An arginine on a helix stands out in this site, flanked by acidic residues and lying beside a hydrophobic strand. It belongs to the target, a HicB-like antitoxin domain-containing protein from Microvirga aerophila, and the binder is an antibody Fv. Every structure and binding effect described here is computed, not measured.

Target: METIRLIVEKITLGEETAARVWSPDCSGLGIIAKSHEEAVTLANRAVADLRKSRGQDRPYETVVLRSTSDLSRRRRPGPQPLHR

Starting Fv: VH: EVQLVESGGGLVQPGGSLRLSCAASGFSVSSYAIHWVRQAPGKGLEWVASISLRGGSTSYADSVKGRFTISADTSKNTAYLQMNSLRAEDTAVYYCARGHLSYIIINGPGSYMGYWGQGTLVTVSS VL: DIQMTQSPSSLSASVGDRVTITCRASQSISYNLAWYQQKPGKAPKLLIYSADLLESGVPSRFSGSRSGTDFTLTISSLQPEDFATYYCQQAYFFSPTITFGQGTKVEIK

Predicted complex (target, then binder):
Amino acid sequence: METIRLIVEKITLGEETAARVWSPDCSGLGIIAKSHEEAVTLANRAVADLRKSRGQDRPYETVVLRSTSDLSRRRRPGPQPLHR
Amino acid sequence: EVQLVESGGGLVQPGGSLRLSCAASGFSVSSYAIHWVRQAPGKGLEWVASISLRGGSTSYADSVKGRFTISADTSKNTAYLQMNSLRAEDTAVYYCARGHLSYIIINGPGSYMGYWGQGTLVTVSS
Amino acid sequence: DIQMTQSPSSLSASVGDRVTITCRASQSISYNLAWYQQKPGKAPKLLIYSADLLESGVPSRFSGSRSGTDFTLTISSLQPEDFATYYCQQAYFFSPTITFGQGTKVEIK
Repeated sequence: METIRLIVEKITLGEETAARVWSPDCSGLGIIAKSHEEAVTLANRAVADLRKSRGQDRPYETVVLRSTSDLSRRRRPGPQPLHR
Repeated sequence: EVQLVESGGGLVQPGGSLRLSCAASGFSVSSYAIHWVRQAPGKGLEWVASISLRGGSTSYADSVKGRFTISADTSKNTAYLQMNSLRAEDTAVYYCARGHLSYIIINGPGSYMGYWGQGTLVTVSS
Repeated sequence: DIQMTQSPSSLSASVGDRVTITCRASQSISYNLAWYQQKPGKAPKLLIYSADLLESGVPSRFSGSRSGTDFTLTISSLQPEDFATYYCQQAYFFSPTITFGQGTKVEIK
């Protein structure tokens, strides 16, 4: 089972609040939407479309993450790489 | 308040040229796709051209390829449609539209047209 | 090119009627479809995007649905301001072109 991580961030676009979605696991995915819920809905649809266009037909699931800090949880970093 | 105002329409002879402007306010043309859509008298909607500066792309309907050029000037927050070699079948009201907020592929055109100008009439007649 | 075939081309209805308009895509476009309303002398107005998502400010009597390549716009209880022409538009982002259906005119009976 392949996992596609959806990074959902709150942003400001002009004077509007919006949600932005990108994925380290799905190249070219970029969504801006008016709310978190809409952003996830559109992102799930876009992931399906992108994978189909690329011939990627293996089973997958999407996982919603709220920040890039959640990405570092999936790797085993070396000893204290962020401290200077 | 998103606004789009088209200008530059008018009467032109076949083979002539015309440049349409789409002045945008309430958003930056660098951040959203801009589309031109035309409607001949009594007819339906026909997509003409799109530009996405963020995506670095332009696209055109086959009926206008090689004759029309879409562009944008970020310093004036304005998109343009340069129309050359005009034909009678190019007679239409020309609308510009801003792509909807949804942006599925970062370098592709925003496909849904959430905001529209009021249109400018182009008449190509002898 | 992806062809969008609307049906019917026109219909007559009374205030309060349930109205359905169908749009068929010539190939799969997933959920990538919009519905627009246009009144005479006015620019089109976006009603529905991504097949079933309602644009802000659009009354809840409008809804969209998808079954394969068949898409439906439904007006649950027609109001006087809903007499207009309706267009579907494919938005398949792998298509190099954008295509509208031919339109459906909704007239007062």

Numbering is sequential along each chain. H: and L: mark the heavy and light chains, and unprefixed residues are the target's. Initially, CDR-H3 lies along the strand at Ile31 and Ile32, while the light chain covers the helix bearing Glu38, Arg45 and Asp49. Each mutant is compared with the template, the best design so far.

In CDR-L1, L:Tyr31 rests against Arg45. How does L:Y31Q change binding? It sharply erodes predicted binding. Glutamine still reaches Arg45, but hydrogen bonds from H:Ser102 to Ile32 and from L:Asn32 to Asp49 disappear. An aromatic face probably supports the arginine better than a flexible amide does.

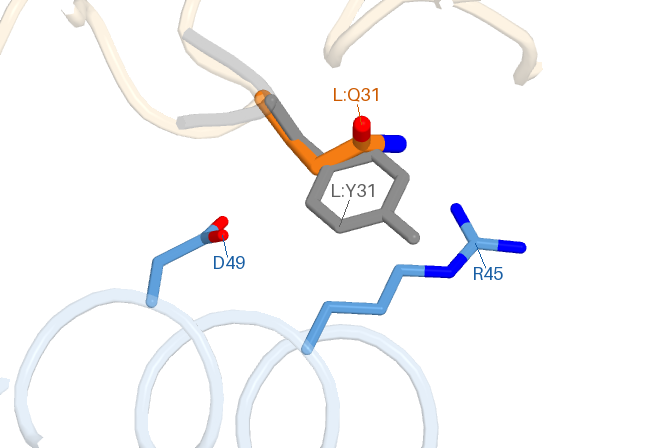
L:Y31Q near Arg45 and Asp49, with the old binder laid onto the new pose, the old side chain gray, the new one orange and target residues blue. Throughout, dashed lines are the polar contacts of just the one model drawn; only those that persist from model to model count as bonds in the text.

H:Arg54 in CDR-H2 grazes Ile32, and L:Ser50 in CDR-L2 hydrogen-bonds to Arg45 through side chain and backbone. Is H:R54H/L:S50T an improvement or a liability? A predicted liability. Histidine makes no lasting contact, and threonine meets Leu42 but keeps only the backbone bond to Arg45. The pose shifts. Losing the serine's side-chain bond may matter, though neither swap is isolated.

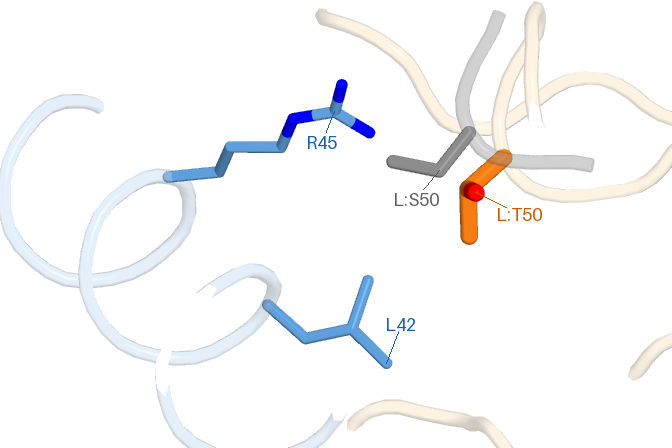
L:S50T beside Leu42 and Arg45.

In CDR-H3, H:Tyr103 skims Gly30 through Ile32, while H:Ile104 sits against Ile31 and Ala46. What is the binding consequence of H:Y103G/H:I104Y? Improvement, by prediction, and this mutant becomes the template. Glycine takes over the backbone bond to Ile32 from H:Ser102. Tyrosine keeps the isoleucine's contacts and hydrogen-bonds to Asp49, which L:Asn32 releases, and L:Glu55 gains a salt bridge with Lys34. Together, the swaps may let the loop settle against the strand.

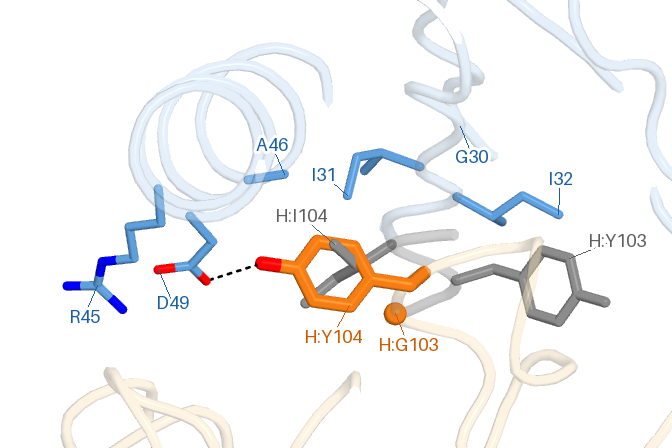
H:Y103G/H:I104Y among Gly30, Ile31, Ile32, Ala46 and Asp49.

H:Ser102 now hydrogen-bonds to Glu38, and H:Ile106 touches Gly28. Would H:S102Y/H:I106F be a stronger or a weaker candidate? Far weaker, the prediction suggests. Tyrosine trades the Glu38 bond for contact with Ile32, Ala33 and Lys34, while phenylalanine lies on Gly30. H:Ile105 leaves Ile31, and L:Ser56 releases Lys34. The added bulk may disturb the loop's fit.

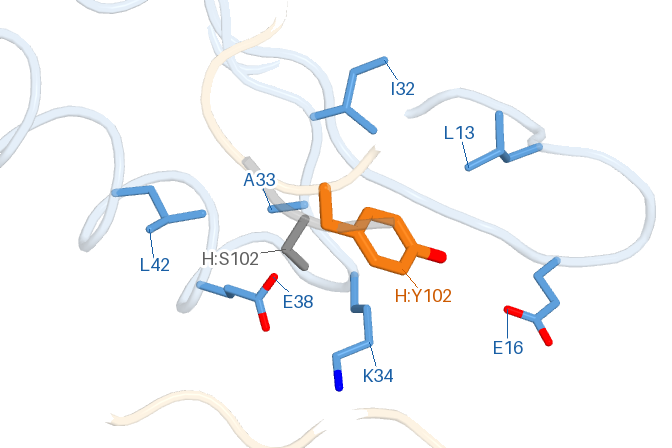
H:S102Y near Ile32, Ala33, Lys34 and Glu38.

H:Leu101 nestles among Leu13, Ala18, Ile32 and Lys34, and L:Glu55 pairs with that lysine. Does H:L101Y/L:E55T cost us anything? Yes, much predicted binding is lost. Tyrosine contacts only Ala33 and Lys34, the salt bridge vanishes, and the pose moves, breaking the loop's bonds to Glu38 and Ile32. Either an oversized ring or the missing charge could be responsible.

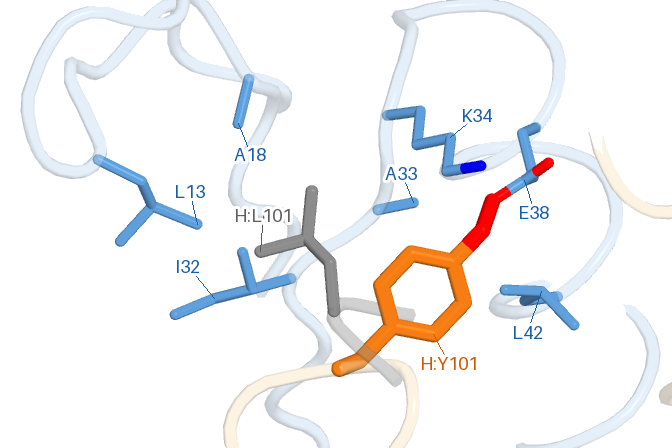
H:L101Y near Leu13, Ala18, Ile32, Ala33 and Lys34.

H:Ser28 in CDR-H1 has no stable contact with the target. How does H:S28T change binding? It leaves predicted binding about as is, and the template stays. Threonine also stays clear of the target, which probably explains the tolerance, although H:Leu101 slips off Leu13.

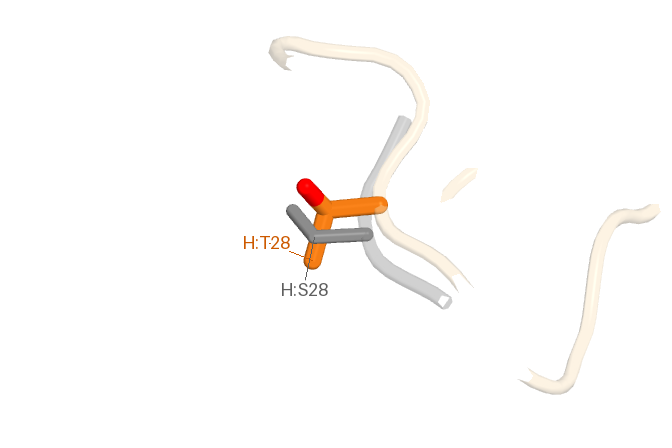
H:S28T, with no target residue close enough to draw.

Return to H:Ser102 and its bond to Glu38. Does H:S102Y alone improve binding, or is it a liability? It is a liability in the model. The ring spreads over Leu13, Ile32, Ala33 and Lys34, but the pose shifts and H:Tyr104 leaves Ile31. A small hydrogen-bond donor seems to suit this spot better. The earlier double mutant fared worse still, suggesting that H:I106F added harm there.

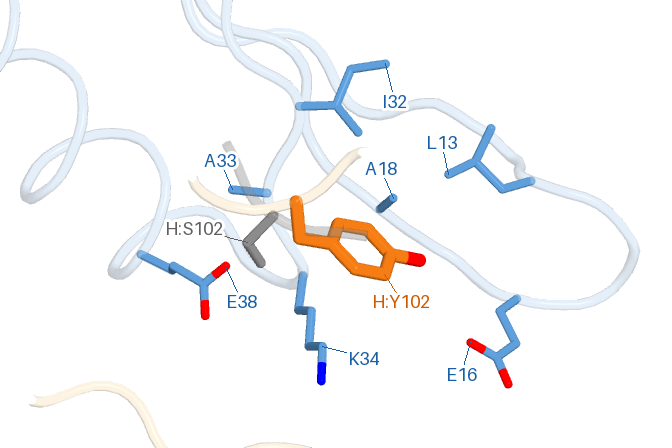
H:S102Y near Leu13, Ile32, Lys34 and Glu38.

H:Leu101 covers the patch around Leu13 and Ile32, whereas H:Gly114, later in CDR-H3, holds no target contact. What follows for predicted binding from H:L101P/H:G114A? Decline. Proline merely brushes Ile32, and alanine adds no contact. Uncovering the hydrophobic patch is the likely cost, though either swap could also constrain the backbone.

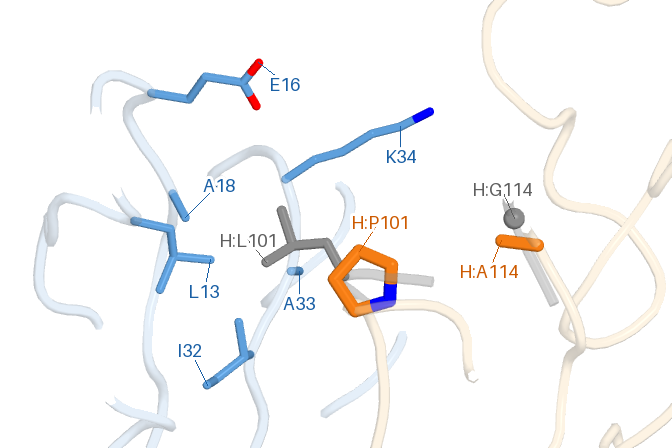
H:L101P/H:G114A, with Leu13, Ala18, Ile32 and Lys34.

In CDR-L2, L:Asp52 forms a salt bridge with Arg45, and L:Ser56 hydrogen-bonds to Lys34. Would L:D52E/L:S56N be stronger or weaker? Weaker, as modelled. Both interactions survive, but L:Ser50 loses its side-chain bond to Arg45, and CDR-H3 lets go of Leu13 and Gly28. The longer side chains may keep their partners at their neighbors' expense.

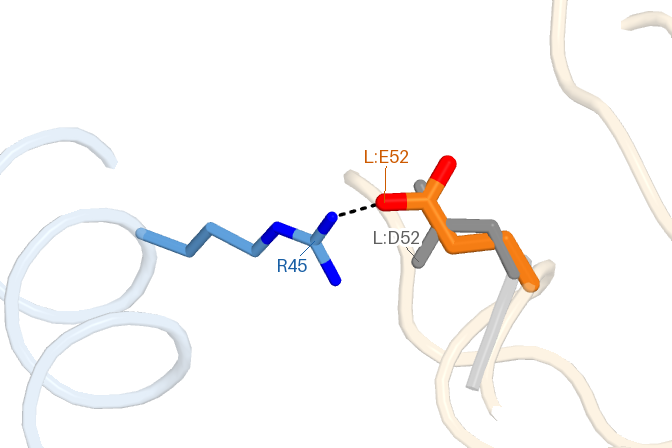
L:D52E beside Arg45.

H:Tyr32 in CDR-H1 lightly meets Leu13 and Glu16, while L:Phe94 in CDR-L3 leans on Leu50 and Ser53. Is there a cost to H:Y32M/L:F94S? Yes, predicted binding drops. Neither new residue holds a contact, and the pose shifts. L:Phe93 picks up Asp49 and Ser53, but H:Ile105 loses its packing against Gly30 and Ile32. Removing the ring from Leu50 is a plausible cause, though the swaps are not separated.

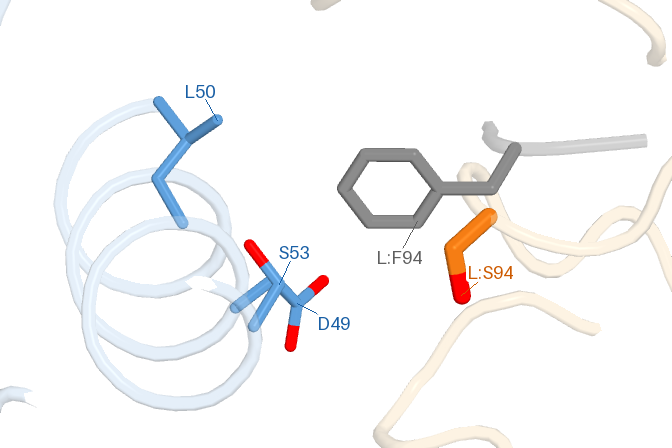
L:F94S near Asp49, Leu50 and Ser53.

In this template, H:Arg54 touches and hydrogen-bonds to His83, near the target's C-terminus. What does H:R54L do to binding? It leaves computed binding essentially unchanged, and is not carried forward. Leucine gives up His83 and finds no replacement, so that peripheral contact appears to be worth little.

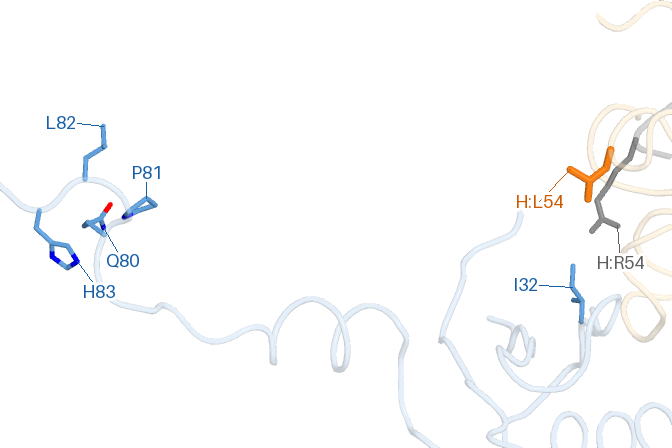
H:R54L, with Ile32 and the target's tail from Gln80 to His83.

Consider again the salt bridge from L:Asp52 to Arg45. Is L:D52E by itself an improvement or a liability? The prediction makes it a liability. Glutamate keeps the bridge, and the only contact lost is between H:Ile106 and Gly28, which hardly explains the result. Both glutamate mutants fall short, so side-chain length seems to matter as well as charge.

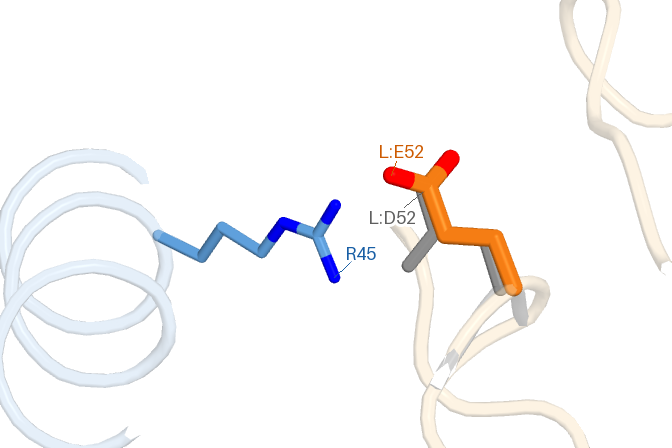
L:D52E alone, beside Arg45.

H:Gly103 pairs backbone to backbone with Ile32. What is the binding consequence of H:G103I? A predicted decline. Isoleucine only grazes Gly30 and Ile31, the backbone bond breaks, and H:Leu101 lifts off Ile32 and Lys34. L:Asn32 regains Asp49, but that does not compensate. The original tyrosine also lacked this backbone bond, so a bulky side chain probably obstructs the close approach.

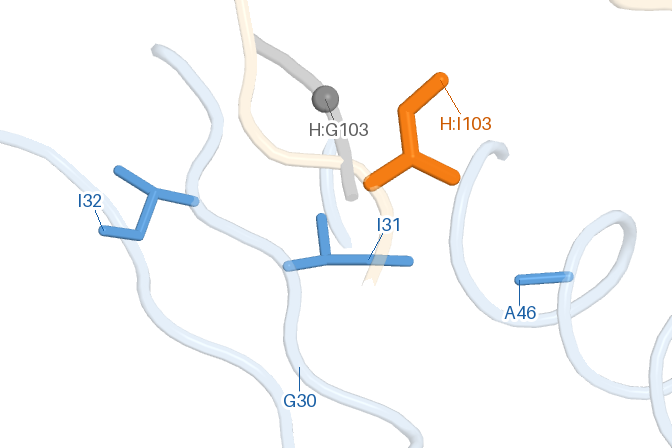
H:G103I near Gly30, Ile31, Ile32 and Ala46.

In CDR-L1, L:Ser30 hydrogen-bonds to Asp49. Would L:S30G make a stronger or a weaker candidate? Stronger, according to the model, and it becomes the template. Glycine is scarcely in contact with Asp49, but L:Asn32 now bonds to that residue and L:Ser28 bonds to Lys52. Extra room or backbone freedom may let these neighbors reach the helix.

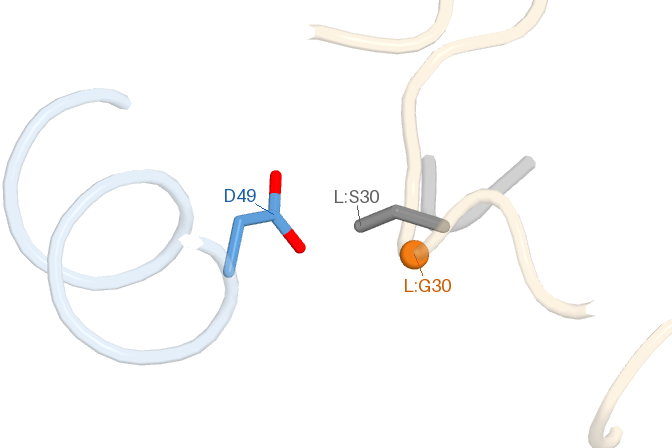
L:S30G beside Asp49.

H:Tyr104 lies against Ile31 and Ala46, hydrogen-bonding to Asp49 and the Ala46 backbone, while L:Ser50 holds Arg45. Does H:Y104P/L:S50D cost any binding? Yes, predicted binding falls. Aspartate gains a salt bridge with Arg45 and touches Leu42, but proline only skims Gly30 and Ile31, and the newly gained CDR-L1 bonds disappear. Emptying the space between strand and helix may outweigh the new charge pair, though the aspartate's own effect is unknown.

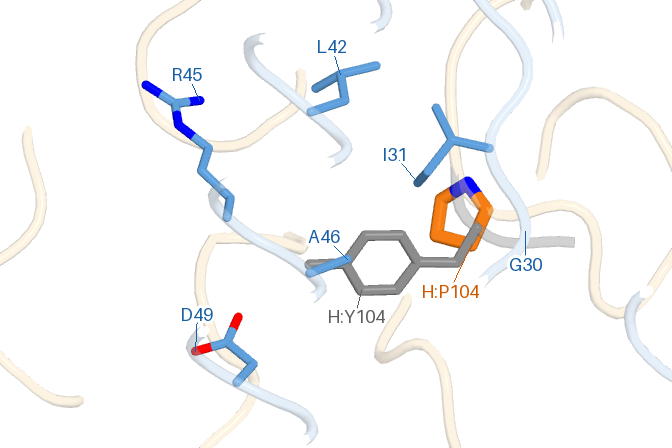
H:Y104P among Gly30, Ile31, Ala46 and Asp49.

H:Ile105 makes a backbone bond with Gly30 and sits against Gly30 and Ile32. How does H:I105S affect binding? Predicted binding stays about level, and the template is retained. Serine keeps the backbone bond and the Ile32 contact, suggesting that the main chain does most of the work here.

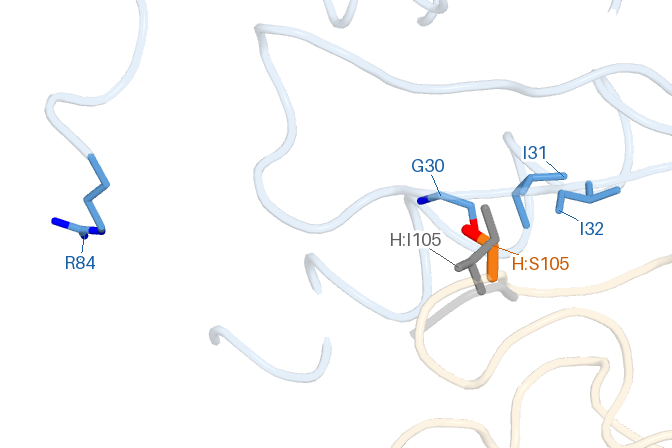
H:I105S along Gly30, Ile31 and Ile32.

H:Ile106 touches Gly28, and L:Phe93 in CDR-L3 rests on Leu50. Does H:I106G/L:F93I improve binding, or is it a liability? It improves predicted binding and becomes the template. Glycine has no lasting contact, and the new isoleucine lies against Asp49. H:Tyr104 leaves Ala46 and hydrogen-bonds to the Gly28 backbone. Trimming bulk may permit this rearrangement, but neither swap can take the credit alone.

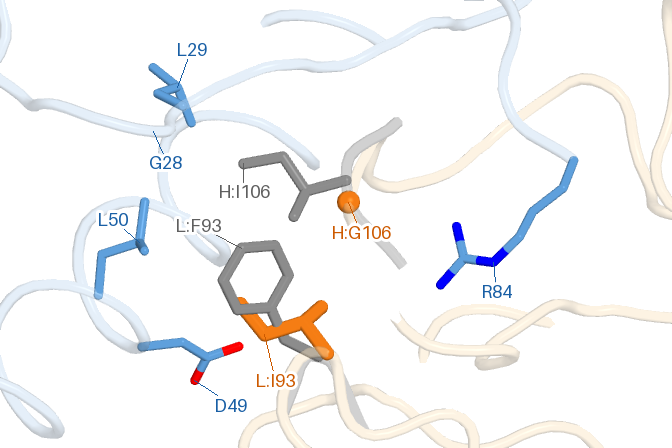
H:I106G/L:F93I, with Gly28, Leu29, Asp49 and Leu50.

The best design overall is therefore H:Y103G/H:I104Y/H:I106G/L:S30G/L:F93I. Its interface is modelled with confidence, and its predicted binding is far better than the starting Fv's.

Final Fv: VH: EVQLVESGGGLVQPGGSLRLSCAASGFSVSSYAIHWVRQAPGKGLEWVASISLRGGSTSYADSVKGRFTISADTSKNTAYLQMNSLRAEDTAVYYCARGHLSGYIGNGPGSYMGYWGQGTLVTVSS VL: DIQMTQSPSSLSASVGDRVTITCRASQSIGYNLAWYQQKPGKAPKLLIYSADLLESGVPSRFSGSRSGTDFTLTISSLQPEDFATYYCQQAYIFSPTITFGQGTKVEIK

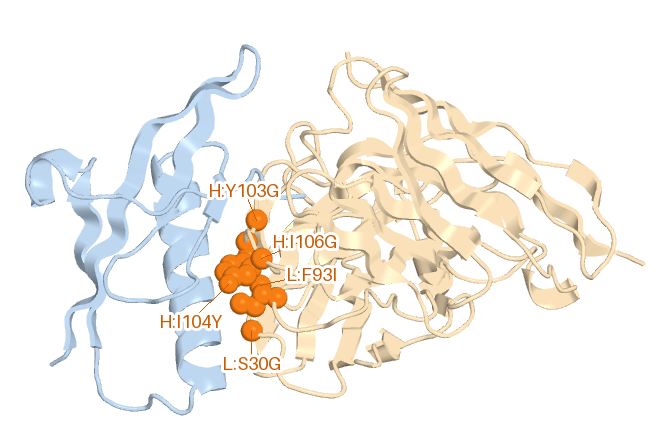
The final complex, with the target pale blue, the binder pale orange and side chains that differ from the start as orange spheres.

So what does this target want? Along the strand, the predictions favor a CDR-H3 that pairs its backbone with Gly30 and Ile32. That means glycine at H:103, whereas H:105 accepts isoleucine or serine. They favor a small donor at H:102 for Glu38 and, judging from paired swaps, leucine at H:101 over Leu13 and Ile32, tyrosine at H:104 against Ile31, and little bulk at H:106.

On the helix, they favor surrounding Arg45 with an aromatic ring at L:31, a short acid at L:52 and probably serine at L:50. Glycine at L:30 is preferred, with L:Asn32 bonding to Asp49 and L:Ser28 to Lys52. The best design also keeps hydrophobic residues at L:93 and L:94 near Asp49 and Leu50, L:Tyr49 at Glu38, and L:Glu55 and L:Ser56 at Lys34.

The predictions argue against bulk at H:102 or H:103, lengthening the acid at L:52 and removing the ring at L:31, and less firmly against proline at H:101 or H:104.